User: The target is the formate dehydrogenase F4B subunit from Alphaproteobacteria.

Target sequence: MNNHAQNPVDGDLAPDAAMFLHLVERLMATQPELTPVQAGILVAAREDIARDSRTFARLFGMAHAIVLRELNALVQSGDLLTVTKRDARTLRTHYLPTTGRTSTDNPDLPPHSPAG

Starting nanobody, numbered sequentially along the chain: DVQLVESGGGLVQPGGSLRLSCAASGDTFIFLVMGWYRQAPGKQRELVATITSGGRTNYADSVKGRFTISRDNAKNTVYLQMNSLRPEDTAVYYCNAFRVGPNMRIDDYWGQGTLVTVSS

This is the structural model for those sequences.
Amino acid sequence: MNNHAQNPVDGDLAPDAAMFLHLVERLMATQPELTPVQAGILVAAREDIARDSRTFARLFGMAHAIVLRELNALVQSGDLLTVTKRDARTLRTHYLPTTGRTSTDNPDLPPHSPAG
Amino acid sequence: DVQLVESGGGLVQPGGSLRLSCAASGDTFIFLVMGWYRQAPGKQRELVATITSGGRTNYADSVKGRFTISRDNAKNTVYLQMNSLRPEDTAVYYCNAFRVGPNMRIDDYWGQGTLVTVSS
């Protein structure tokens, strides 16, 4: 069943894009050092929209190299994302939001990339 | 297509002021976030200031109280007023504009940069 959602009345942002932008704006208000793309990567990971660099690049229409640059800077400057796998051939980088932010020094957790 | 054109860079004495401008040409879309970043030789690009379409601003600690970001949505233009300039502010300043389109596509544009040199 196909809805006629492809014909918006006045060209306003789709509701899910508006929600994504709202979350990005809220995140940047509390994390002012993030670029908008870095905030987008983190929001997409938290919302389970994209949890690897190639999926993020494809869904948001960005060059993979640009996503990798922003992701690497984000991971390097804080502990907001945890890299779980990096493909050496394609550089596709898988990640998860860092759980709880207060548990980064839990001795039962596997080591992360360089601690803060 | 969209191009960001920076202007207003130049040579200025310590304690002086400059005003940077960045105009987005080619389209009437309002960007969610516009901002300024800078890169000094041998250093990584760093945040200077951002401003949302609603007027919310964020500043790097190193520039708070000295720099002011503002925007004119009708002109798709962002400004950076830089006062009390120091030699450490010497860098290429890049304009950035960010939005998300109706298909969740991110449009993230960067200008070519404008050089600011603070030197006696």
């Amino acid at each position: 069943m196909n809805n006629h959602a492809q014909n918006p009345v006045d060209g306003d942002l789709a509701p899910d894009a508006a929600m994504f932008l709202h979350l990005v704006e809220r995140l940047m208000a509390t994390q002012p050092e993030l670029t908008p793309v870095q905030a987008g990567i983190l929001v997409a990971a938290r919302e389970d929209i994209a949890r690897d660099s190639r999926t993020f690049a494809r869904l948001f229409g960005m060059a993979h190299a640009i996503v990798l640059r922003e992701l690497n800077a984000l991971v390097q400057s804080g502990d907001l994302l945890t890299v779980t796998k990096r493909d050496a051939r394609t550089l596709r980088t898988h990640y998860l939001p860092t759980t709880g932010r207060t548990s980064t020094d839990n001795p039962d957790l596997p080591p992360h990339s360089p601690a803060g | 297509d969209v191009q960001l054109v920076e202007s207003g860079g130049g040579l200025v004495q310590p304690g002086g002021s400059l005003r940077l401008s960045c105009a987005a040409s080619g389209d009437t879309f309002i960007f969610l976030v516009m901002g300024w970043y800078r890169q000094a030789p041998g250093k990584q690009r760093e945040l200077v200031a951002t401003i949302t379409s609603g007027g919310r601003t964020n500043y790097a600690d190193s520039v708070k109280g000295r720099f002011t970001i503002s925007r004119d949505n009708a002109k798709n233009t962002v400004y950076l007023q830089m006062n009390s300039l120091r030699p450490e502010d010497t860098a290429v300043y890049y304009c950035n504009a960010f939005r998300v389109g109706p298909n969740m596509r991110i449009d993230d544009y960067w200008g070519q940069g404008t050089l600011v040199t603070v030197s006696s």

Expert: All structures and outcomes that follow are computed predictions, and none is a measurement.

User: What does replacing isoleucine 106 to valine do in the nanobody's CDR3?

Expert: Predicted binding is reduced. Valine keeps the branched shape but is one carbon shorter. Neither version is placed reliably on the target, so contacts cannot explain the loss. The starting design remains the parent sequence.

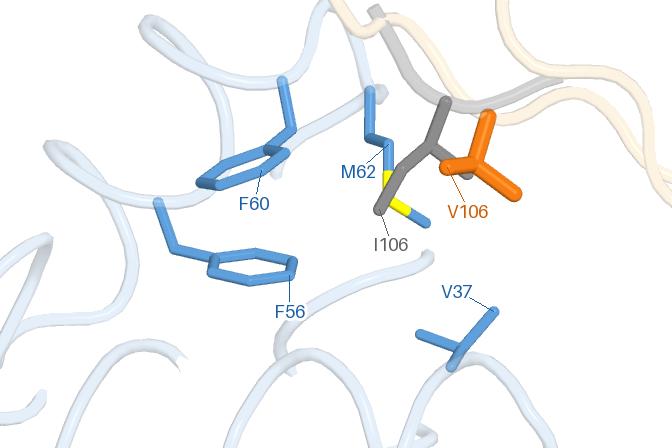
Isoleucine 106 to valine with target Val37, Phe56, Phe60 and Met62; close-ups show old side chains in gray, new ones in orange and target residues in blue. The close-ups each come from a single predicted structure, whose polar contacts are dashed; only those that persist from model to model count as bonds in the text.

User: And phenylalanine 98 to leucine, also in CDR3?

Expert: Predicted binding is essentially unchanged. The aromatic ring gives way to a smaller side chain that is still hydrophobic. With both poses uncertain, this says little about the ring's role, and the parent sequence keeps Phe98.

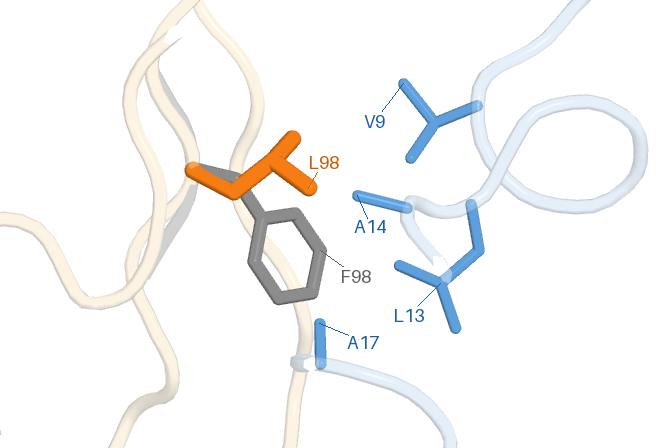
Phenylalanine 98 to leucine, the old binder overlaid on the new pose, with target Val9, Leu13, Ala14 and Ala17.

User: What about isoleucine 106 to leucine together with aspartate 108 to serine?

Expert: The modelled interface deteriorates, and the pair is dropped. One CDR3 replacement shifts a branch point and the other removes a negative charge. Their effects cannot be separated here, and there are no dependable contacts to compare.

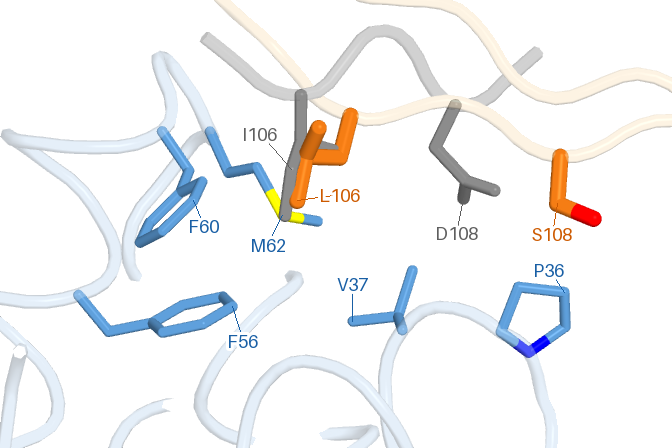
Isoleucine 106 to leucine and aspartate 108 to serine, with target Pro36, Val37, Phe56, Phe60 and Met62.

User: How does valine 33 to proline fare in CDR1?

Expert: This mutant has reduced predicted binding, so Val33 stays. Proline restricts the backbone and removes its amide hydrogen, which might disturb the loop, but the pose is too uncertain to confirm that.

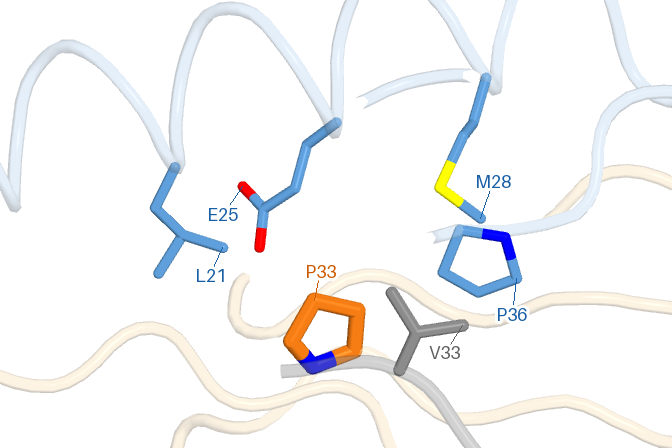
Valine 33 to proline, with target Leu21, Glu25, Met28 and Pro36.

User: Suppose CDR3 takes isoleucine 106 to aspartate and aspartate 108 to glutamate.

Expert: Predicted binding is reduced, and neither is kept. A hydrophobic side chain becomes charged, while a nearby acid grows longer. Burying the new charge could be costly, though no reliable placement shows whether it is buried.

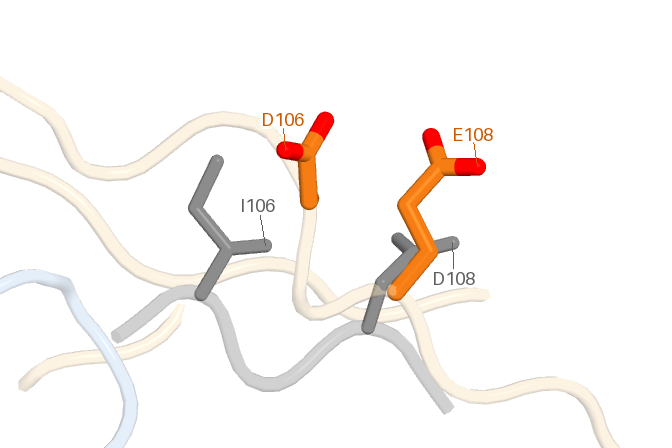
Isoleucine 106 to aspartate and aspartate 108 to glutamate, the old binder overlaid on the new pose, with no target residue near enough to draw.

User: What happens with phenylalanine 98 to lysine?

Expert: The modelled interface deteriorates, so Phe98 stays. Since leucine is tolerated and lysine is not, this position may prefer a hydrophobic side chain. That inference rests on chemistry alone, as the pose is unresolved.

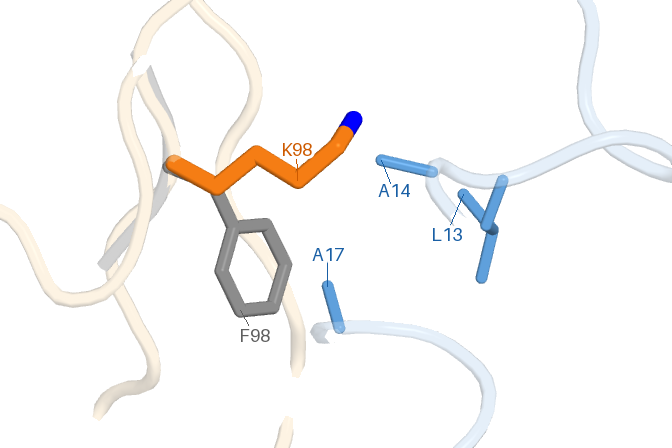
Phenylalanine 98 to lysine, the old binder overlaid on the new pose, with target Leu13, Ala14 and Ala17.

User: And methionine 104 to tyrosine with aspartate 108 to phenylalanine?

Expert: Together they reduce predicted binding and are discarded. CDR3 gains bulky rings in place of a flexible chain and a small acid. Without trustworthy contacts, the loss cannot be traced to either.

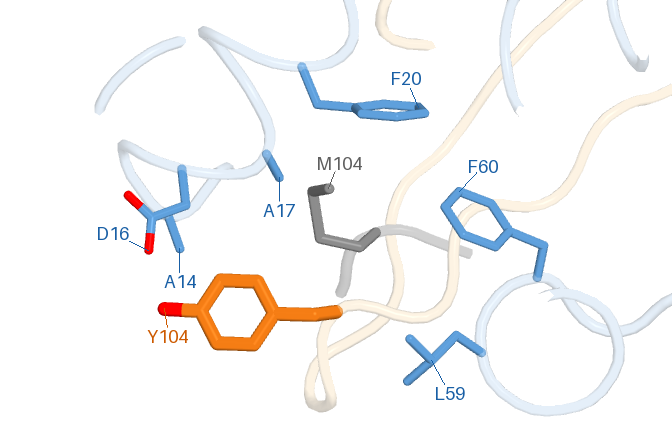
Methionine 104 to tyrosine, with target Ala14, Asp16, Ala17, Phe20, Leu59 and Phe60.

User: What comes of valine 33 to isoleucine plus isoleucine 106 to arginine?

Expert: Predicted binding is reduced, leaving the parent sequence as it is. The mutant combines a small hydrophobic extension in CDR1 with a long, positive side chain in CDR3. Its placement is doubtful, and the result does not judge either replacement individually.

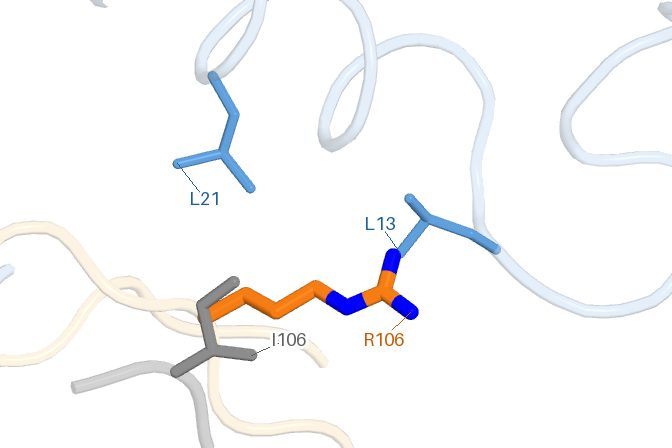
Isoleucine 106 to arginine, the old binder overlaid on the new pose, with target Leu13 and Leu21.

User: What does isoleucine 106 to leucine do alone?

Expert: The modelled interface deteriorates, and Ile106 stays. There are no firm contacts to consult, but since both leucine and valine fall short, isoleucine's particular length and branching may matter beyond its hydrophobicity.

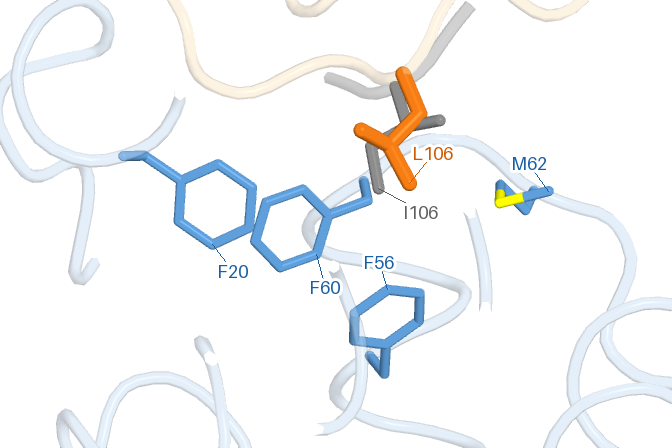
Isoleucine 106 to leucine, with target Phe20, Phe56, Phe60 and Met62.

User: How about threonine 52 to leucine in CDR2, with isoleucine 106 to valine?

Expert: Predicted binding is reduced, and both are set aside. Leucine trades a small polar side chain for a larger oily one. The pose remains undetermined, and because Val106 is unfavorable alone, Leu52 need not be the cause.

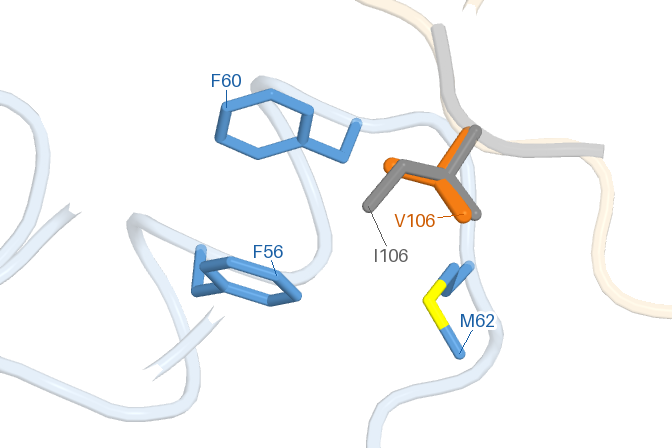
Isoleucine 106 to valine, with target Phe56, Phe60 and Met62.

User: What about arginine 56 to serine in CDR2?

Expert: The modelled interface improves, and this mutant becomes the parent sequence. The nanobody now takes a credible position on the target, yet its Ser56 makes no consistent contact there. Removing arginine's bulk or charge may lift an obstacle, though the contacts do not show one.

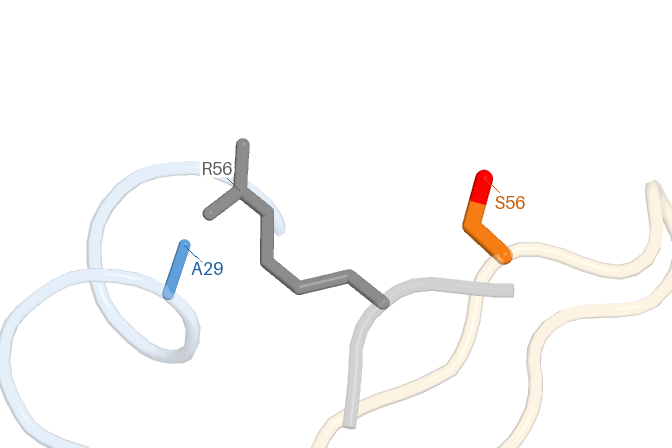
Arginine 56 to serine, with target Ala29.

User: On that parent sequence, what does valine 33 to isoleucine do?

Expert: Predicted binding is greatly improved, and Ile33 is carried forward. Like valine, it rests against the target's Met28 and Pro36. Its extra carbon plausibly fills the space between these nonpolar side chains more snugly. The gain comes even though the nanobody's Val100 loses contact with target Leu21.

The earlier mutant containing Ile33 also carried Arg106 and Arg56, so a useful replacement can be hidden by its companions or its background.

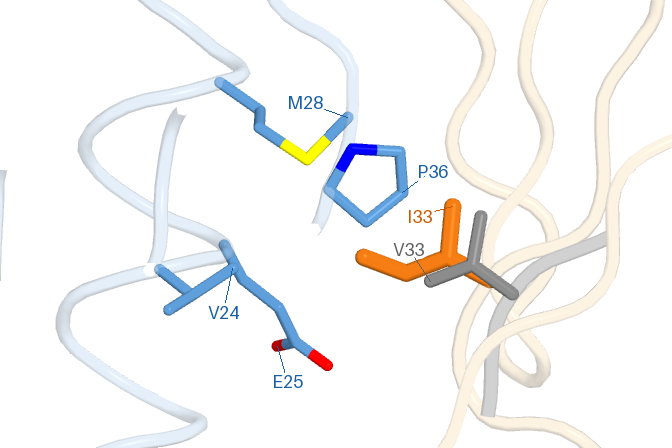
Valine 33 to isoleucine, with target Val24, Glu25, Met28 and Pro36.

User: And leucine 32 to proline in CDR1, with glycine 101 to phenylalanine in CDR3?

Expert: The modelled interface improves, and both join the parent sequence. The nanobody's Leu32 lies against target Val9 and Leu21, whereas proline keeps only Leu21. Gly101 grazes target Leu13 and Ala17, and phenylalanine grazes just Ala17. The nanobody's Ile106 also loses touch with target Phe56.

These contacts do not account for the gain. Adding proline and removing glycine both limit backbone freedom, which may steady the loops, but neither can be credited separately.

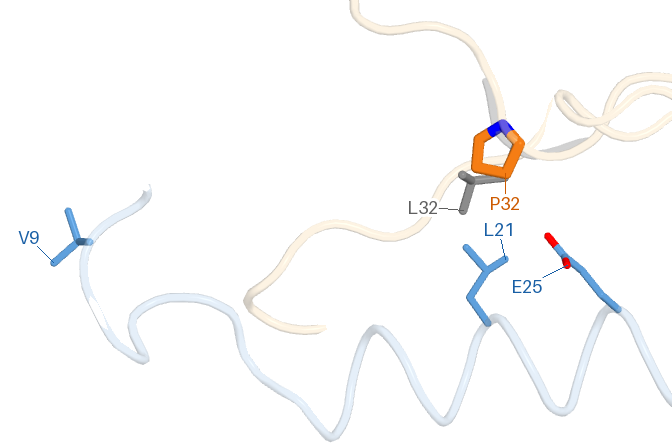
Leucine 32 to proline, with target Val9, Leu21 and Glu25.

User: What follows from phenylalanine 98 to methionine with isoleucine 106 to leucine?

Expert: Predicted binding is sharply reduced, and the pair is rejected. In the parent sequence, Phe98 sits against target Pro36 and Val37. Ile106 nestles against target Phe60 and Met62 and forms a backbone-to-backbone hydrogen bond with Phe60. The mutant has no dependable pose at all.

Both new side chains are hydrophobic, so shape is the likelier problem. Leu106 is also unfavorable in the starting design, but Met98 may share the blame.

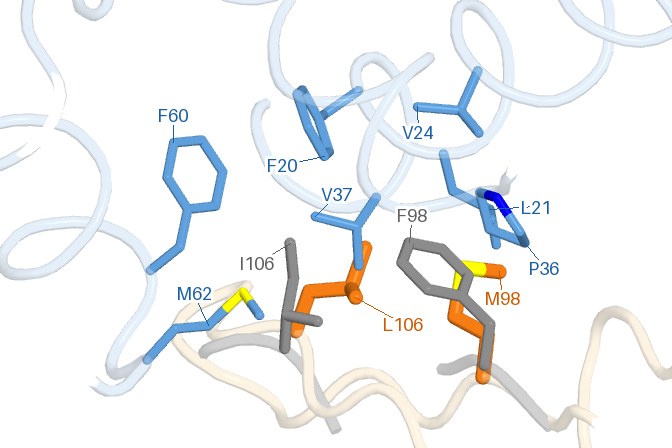
Isoleucine 106 to leucine and phenylalanine 98 to methionine, overlaid on the parent's pose, with target Phe20, Leu21, Val24, Pro36, Val37, Phe60 and Met62.

User: What about methionine 104 to leucine and arginine 105 to proline, in CDR3?

Expert: The modelled interface deteriorates severely, so neither is retained. The parent's Met104 fits against target Ala17, Phe20 and Phe60, while Arg105 only brushes target Phe60 and Gly61. After the replacements, the nanobody cannot be placed with confidence.

Branched leucine may fit less well than flexible methionine, or proline may bend the backbone beside Ile106's hydrogen bond. This mutant cannot distinguish the two.

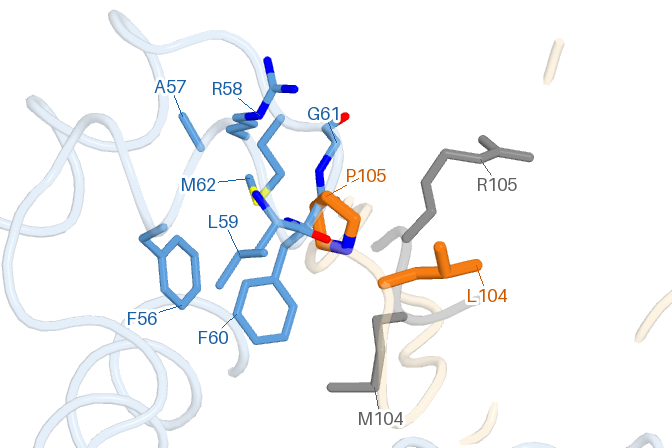
Methionine 104 to leucine and arginine 105 to proline, overlaid on the parent's pose, with target residues Phe56 through Met62.

User: And glycine 54 to serine in CDR2, with arginine 105 to glycine?

Expert: Predicted binding is improved, and both are kept. Position 54 has no lasting contact with the target as either residue. At 105, arginine's light touch on target Phe60 and Gly61 becomes an equally light one on His4 and Phe60.

The arginine side chain therefore seems dispensable. Glycine might let its neighbors settle more comfortably, but the contacts leave the gain unexplained, and Ser54 may contribute.

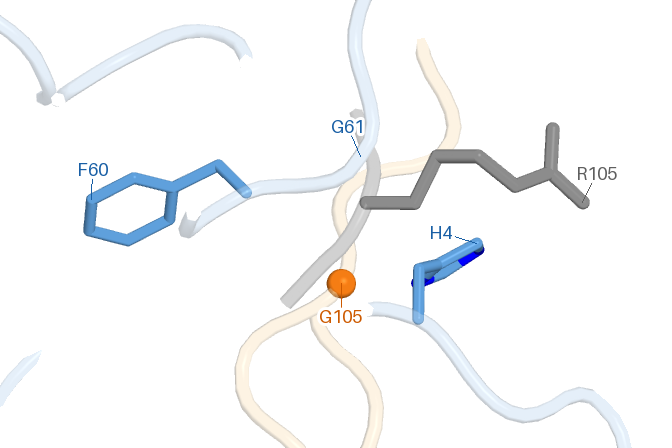
Arginine 105 to glycine, with target His4, Phe60 and Gly61.

User: Which design is best overall?

Expert: That last mutant, which carries Pro32, Ile33, Ser54, Ser56, Phe101 and Gly105. Its predicted binding is greatly improved over the start, and its interface is modelled with confidence.

Final sequence: DVQLVESGGGLVQPGGSLRLSCAASGDTFIFPIMGWYRQAPGKQRELVATITSSGSTNYADSVKGRFTISRDNAKNTVYLQMNSLRPEDTAVYYCNAFRVFPNMGIDDYWGQGTLVTVSS

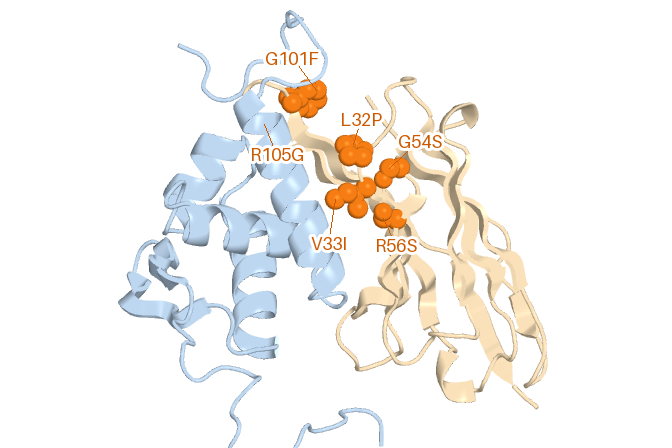
The whole final complex, with the target in pale blue, the binder in pale orange and side chains differing from the start as orange spheres.

User: What does this target want from a binder?

Expert: The predictions favor closely fitted hydrophobic side chains against a largely helical surface. In CDR1, Ile33, the most valuable single replacement, meets target Glu25, Met28 and Pro36, while Pro32 covers target Leu21.

In CDR3, flexible Met104 lies against target Asp16, Ala17, Phe20 and Phe60. Branched Ile106 contacts target Phe60 and Met62 and hydrogen-bonds to the Phe60 backbone. Aromatic Phe98 covers target Pro36 and Val37, and Val100 again reaches target Leu21, along with Phe20.

Around this core, CDR2's small Thr50 and Thr52 meet target Met28 and Glu25, respectively. The framework adds polar contacts, untested by replacement: Gln44 hydrogen-bonds to target Gln76, and Arg45 forms a salt bridge with target Glu70. The nanobody's Asp108 also lies near Glu70, a possible repulsion, although no mutant changes it alone.

The predictions favor serine over arginine at nanobody position 56 and accept glycine at 105. They argue against proline at 33, lysine at 98 and the pairing of Leu104 with Pro105. They also favor leaving Ile106 in place, since every mutant that replaces it fares worse, even with a close chemical relative.